Tuning a minibinder against a DNA repair methyltransferase

The starting design is a 68-residue helical minibinder that rests its first and third helices against methylated-DNA--protein-cysteine methyltransferase from a Flavobacteriales bacterium. All structures and changes in binding described here are predicted, not measured.

Target sequence: MYQHIVDTPIGWFRIVGNDTHIVTSGWINEEDALVGGPGAHIQWKREAEMQIQEYFKGARKSFNLPLFIEGTDFQSQIWTVLKKIPFGLTRSYSELAEELGDSKKARAVGSAVGENPFLLLVPCHRIIGSDGSLTGFAGGLERKEWLLKHEGAFGSEQLELF

Starting binder: SRSAKIRRALEKLLQVAEANGLPKSARAAQRYLDEVRRAEREGTATDALLDRLKDGLKKVFLALFDGQ

On the binder's first helix, K5, I6 and A9 gather around the target's terminal F162, while K12 and V16 meet the target loop spanning P86 to L89. On the third helix, K54, L57 and K58 lie against the target's tail, L64 and F65 cover its L89, and F61 spans both regions. Swaps always name binder residues.

Q: Binder K5 touches target F162, K12 meets target G88 and the E151 backbone, and F61 lies between target L89 and the tail. Is predicted binding better after K5Q/K12Q/F61L, or not?

A: It's worse. Q12 touches target F154 but loses the backbone hydrogen bond, and L61 keeps only target L89 and S156. Either loss could be responsible.

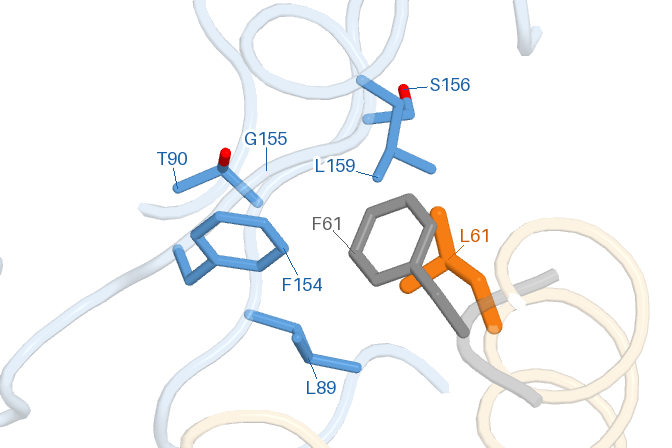
F61L beside target L89, F154 and L159, with the old side chain gray, the new one orange and target residues blue. Each close-up shows one of several predicted models, with close polar atoms joined by dashes; only those that persist from model to model count as bonds in the text.

Q: Binder A19, on the first helix, has no steady partner, while F61 sits against target L89, F154 and L159. Is A19D/F61R expected to bind worse?

A: No, better, and it becomes the running best. D19 touches the target's K61. Binder R61 forms a salt bridge with target E95, hydrogen-bonds to the T90 backbone and rests on F162. Both new charges plausibly suit their neighbors, though their contributions can't be separated.

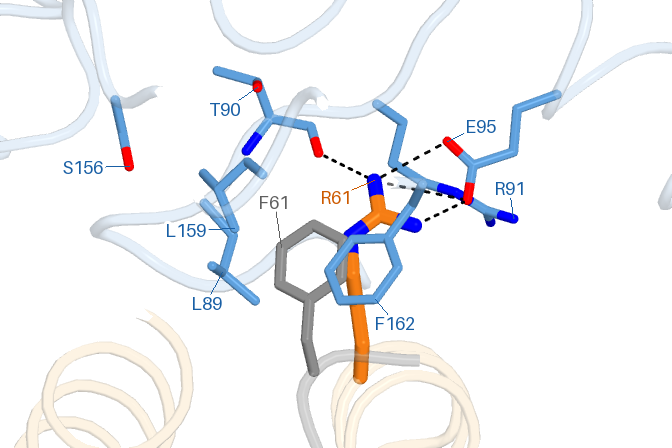
F61R with target T90, E95 and F162.

Q: Binder V16 touches target P86, G88 and L89, and R61 pairs with target E95. How does V16I/R61Y fare in the prediction against the running best?

A: It fares worse. I16 loses target P86. Y61 makes broad contact with the tail and hydrogen-bonds to target E95, but a neutral ring cannot form the salt bridge, which may matter more.

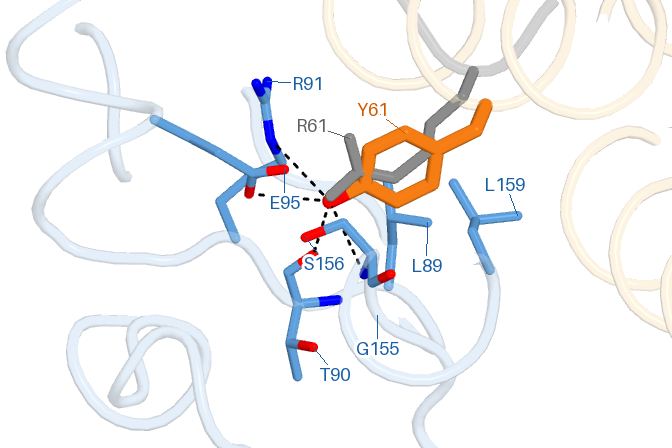
R61Y with target T90, E95 and S156.

Q: Binder A9 now lacks a steady contact, L64 touches target L89, and F65 covers target I85, P86, L89 and R91. Is predicted binding diminished in A9V/L64M/F65L?

A: No, it is greatly enhanced, and all three swaps join the running best. V9 nestles among target F154, Q158, L161 and F162, and binder L13 moves onto the same two phenylalanines. M64 and L65 stay on target L89. Valine probably fills a hydrophobic gap, but no swap is tested alone.

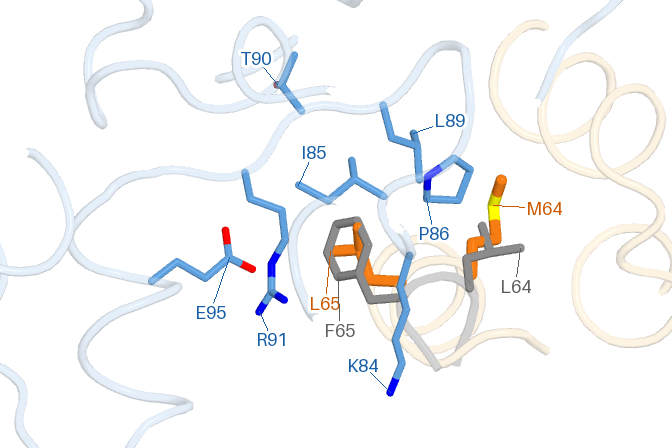
F65L and L64M near target P86, L89 and R91.

Q: Binder I6 grazes target L161, L13 touches target F154 and F162, and L65 meets target L89 and R91. Is modelled binding better after I6R/L13E/L65E?

A: It's far worse, and the binder cannot be placed reliably. Putting three charges in place of hydrophobic side chains likely spoils the binding face.

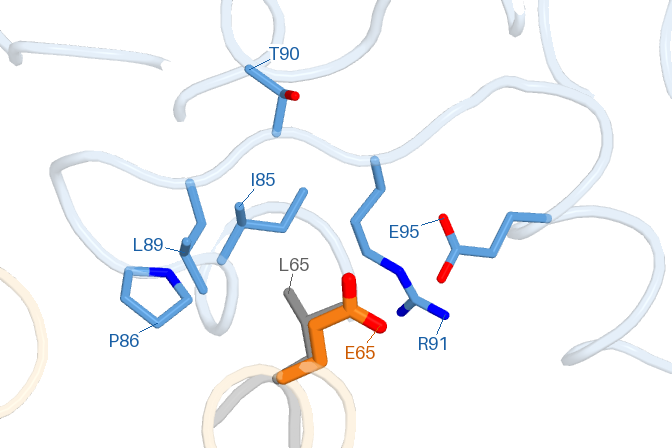
L65E, laid onto the earlier design's pose, near target L89 and R91.

Q: Binder V9 sits among target F154, Q158, L161 and F162, with L65 on target L89 and R91. Is V9A/L65V predicted to bind worse?

A: Yes, far worse. A9 no longer reaches target Q158 or L161, and binder K54 and L57 also let go of that leucine. V65 keeps its partners, so position 9 is the likelier cause.

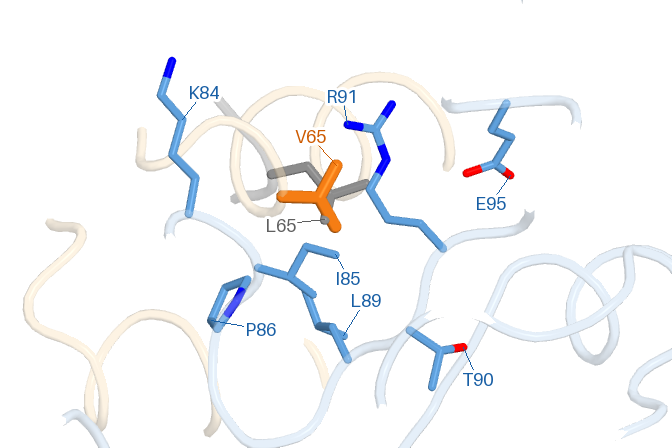
L65V beside target L89 and R91.

Q: Binder K58 and R61 both lean on target F162, and R61 also holds target T90 and E95. How is K58R/R61M expected to fare?

A: Far worse, with no dependable pose. Methionine offers length without the charge that target E95 appears to favor, and an arginine at 58 does not rescue the variant.

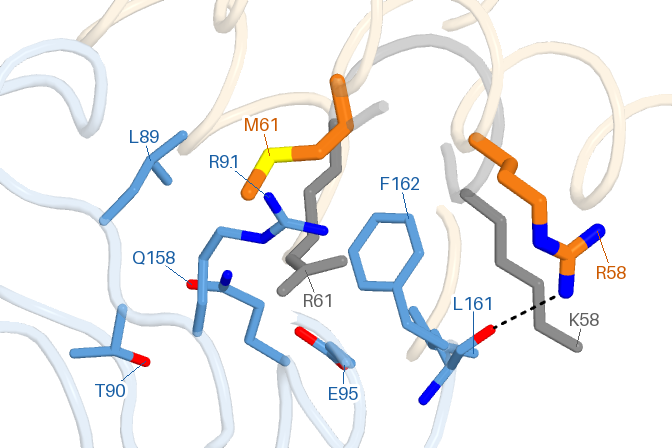
R61M and K58R with target T90, E95 and F162.

Q: Binder K12 lies on target F154 and hydrogen-bonds to Q158 and the G152 and A153 backbone. Binder D19 touches target K61, and L22, in a binder loop, skims target P86. Is computed binding diminished in K12V/D19E/L22F?

A: Yes, greatly. F22 settles on target P86, but E19 hardly reaches target K61 and V12 keeps only target F154. Losing lysine's hydrogen bonds is a plausible cost.

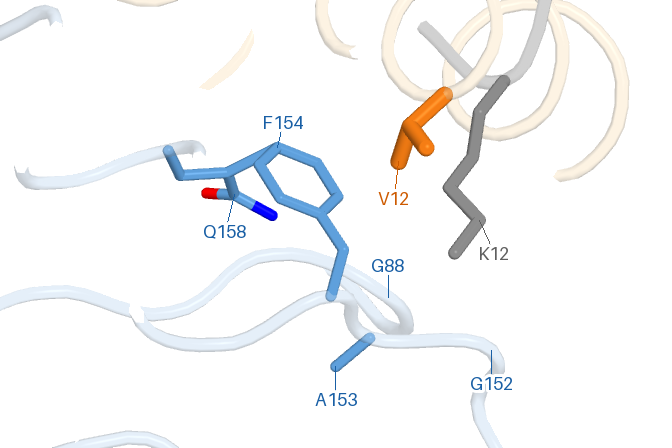
K12V with target G152, A153, F154 and Q158.

Q: Binder K54 touches target L161, and L57 touches target L161 and F162. Does K54M/L57T improve predicted binding, or not?

A: No, it's far worse. Both new residues merely brush the tail, and binder L13 loses target F154 and F162. The hydrophobic cluster seems to loosen across both helices.

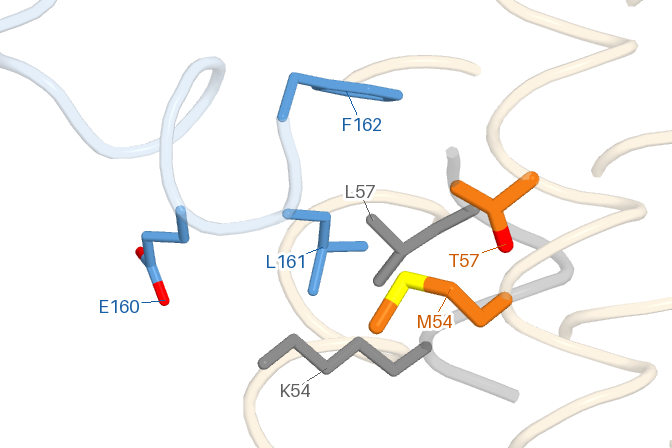
L57T and K54M beside target L161 and F162.

Q: Binder K12 hydrogen-bonds to target G152, A153 and Q158, while R61 holds target T90 and E95. Is K12I/R61W expected to bind worse?

A: Yes, far worse, and no trustworthy placement emerges. Both positions lose their positive charge, probably removing two polar anchors at once.

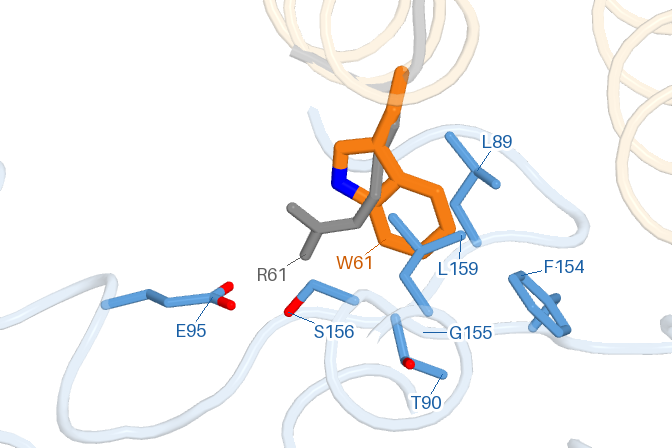
R61W with target L89, T90, E95 and F154.

Q: Binder L13 rests on target F154 and F162, and L57 on target L161 and F162. How does L13F/L57V compare with the running best in the prediction?

A: It fares worse. F13 trades target F154 for L89, and V57 keeps its partners. Binder V9 loses target F154, Q158 and F162, suggesting that the reshaped side chains disturb the fit nearby.

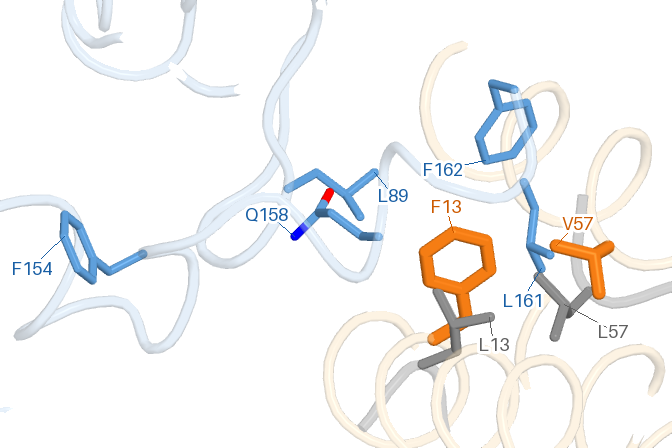
L13F and L57V among target L89, F154, L161 and F162.

Q: On the binder's third helix, K58 touches target F162, L62 grazes target E95, and L65 meets target L89 and R91. Is predicted binding diminished in K58N/L62F/L65A?

A: Yes, sharply, and the pose is uncertain. Shortening 58 and 65 may strip away useful packing, though there are no reliable contacts to confirm it.

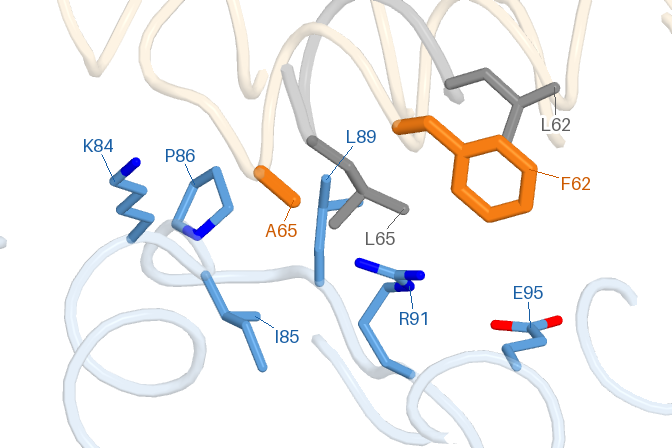
L65A and L62F near target L89, R91 and E95.

Q: Binder V9 fits against the target's tail, D19 touches target K61, and K58 touches target F162. Is computed binding better after V9I/D19E/K58A?

A: It's far worse. I9 contacts target L159 in place of Q158 and L161, A58 loses target F162, and E19 stays on target K61. Extra bulk at 9 or lost reach at 58 may rearrange the tail.

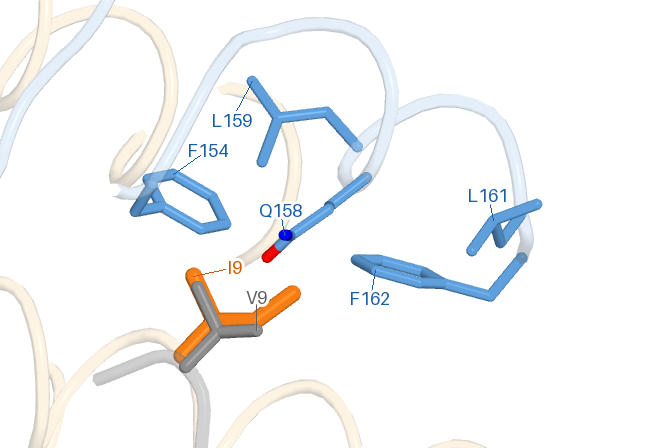
V9I among target F154, Q158, L159, L161 and F162.

Q: Binder V9, K12 and L13 all touch target F154, with V9 and K12 also reaching target Q158. Is V9F/K12R/L13I predicted to bind worse?

A: Yes, far worse. All three keep target F154, but F9 loses target L161, R12 hydrogen-bonds only to target G152, and I13 loses target F162. Shape seems to matter even when chemical character is preserved.

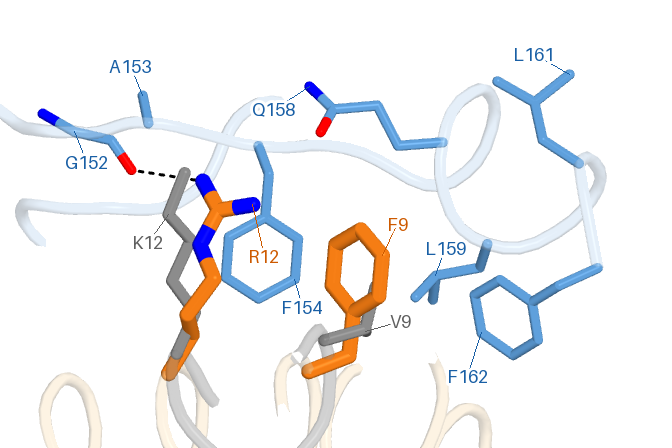
V9F and K12R with target G152, F154, Q158 and F162.

Q: Binder L13, K58 and R61 surround target F162, with R61 also paired to target E95. How is L13I/K58E/R61Q expected to fare?

A: Far worse, with no convincing binding arrangement. Glutamine cannot keep the salt bridge, and glutamate at 58 may be unwelcome beside the target's acidic tail.

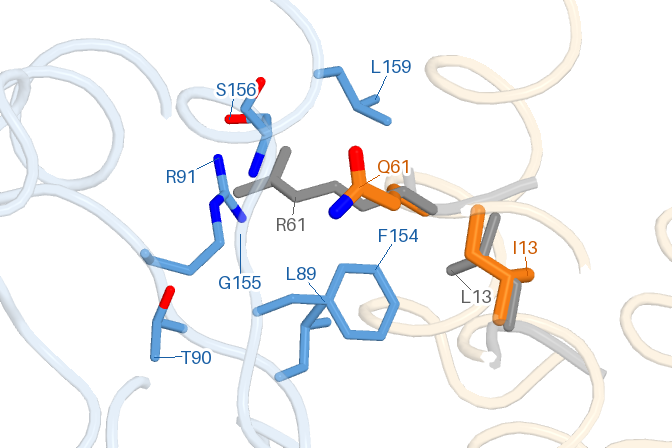
R61Q and L13I near target L89, T90 and F154.

Q: On the binder's first helix, K5 skims target L161, while N20 touches target P86 and hydrogen-bonds to the F87 backbone. Is modelled binding diminished in K5Y/N20W?

A: Yes, greatly. Y5 reaches target F162, and W20 spreads over target S62, P86 and F87 without the hydrogen bond. The binder shifts, and its V9 loses target Q158 and F162. The large rings apparently gain contact at the expense of the existing fit.

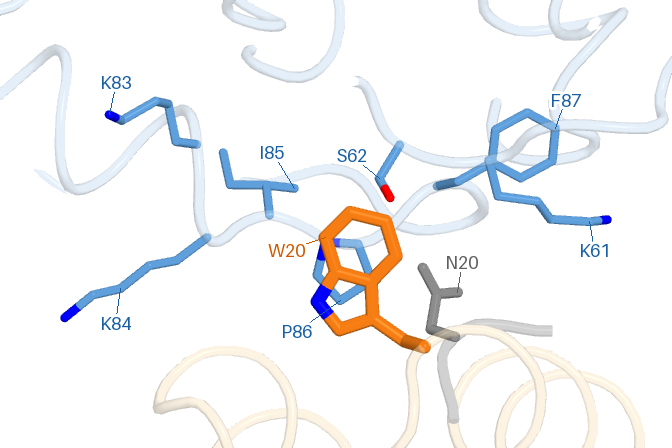
N20W beside target S62, P86 and F87.

Q: Binder L13 lies against target F154 and F162, and K58 against target F162. Is predicted binding better after L13E/K58T, or not?

A: It's far worse, and the binder's position is unresolved. Burying a carboxylate between aromatic rings is probably costly, though the shorter residue at 58 may contribute.

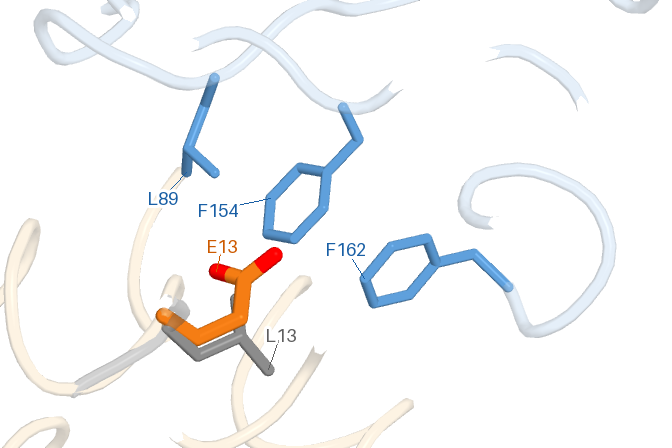
L13E, laid onto the earlier design's pose, with target L89, F154 and F162.

Q: Binder R61 engages target T90, E95 and F162, and M64 covers target L89. Is R61D/M64L expected to bind worse?

A: Yes, far worse, with no reliable pose. Leucine at 64 sits on target L89 in earlier designs, so suspicion falls on aspartate, which would bring a like charge toward target E95.

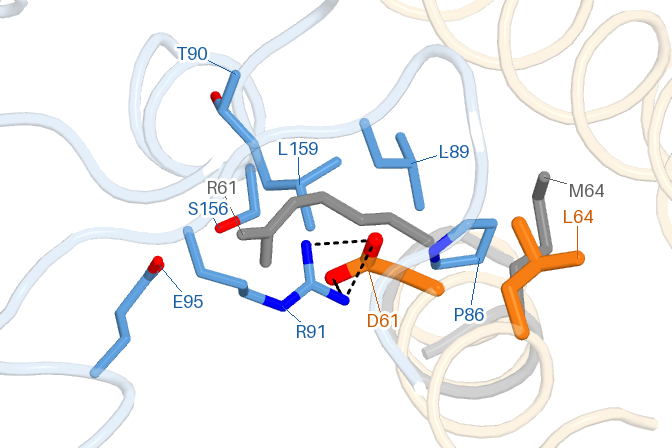
R61D and M64L near target L89, T90 and E95.

The best design overall carries A9V/A19D/F61R/L64M/F65L. It is predicted to bind far better than the start, and its interface is modelled with confidence.

Final binder: SRSAKIRRVLEKLLQVAEDNGLPKSARAAQRYLDEVRRAEREGTATDALLDRLKDGLKKVRLAMLDGQ

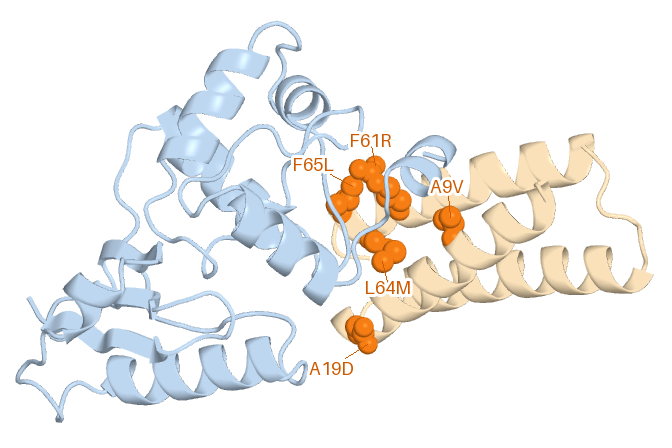
The final complex, with the target pale blue, the binder pale orange and side chains that differ from the start as orange spheres.

The predictions favor a close hydrophobic fit around target F154, L161 and F162: a compact valine at binder position 9, leucines at 13 and 57, and the long side chains of K54 and K58. A second patch, binder V16, M64 and L65, covers target L89. Polar anchors complete the interface. Binder R61 holds target E95 and the T90 backbone, K12 bonds to target G152, A153 and Q158, N20 bonds to the target's F87 backbone, and D19 sits beside target K61.

Because the swaps come in groups, each position's role remains an inference. Taken together, the predictions argue against replacing binder R61 or K12, adding acidic residues to the hydrophobic patches, resizing position 9, shortening 57, 58 or 65, and placing large rings at 5 and 20.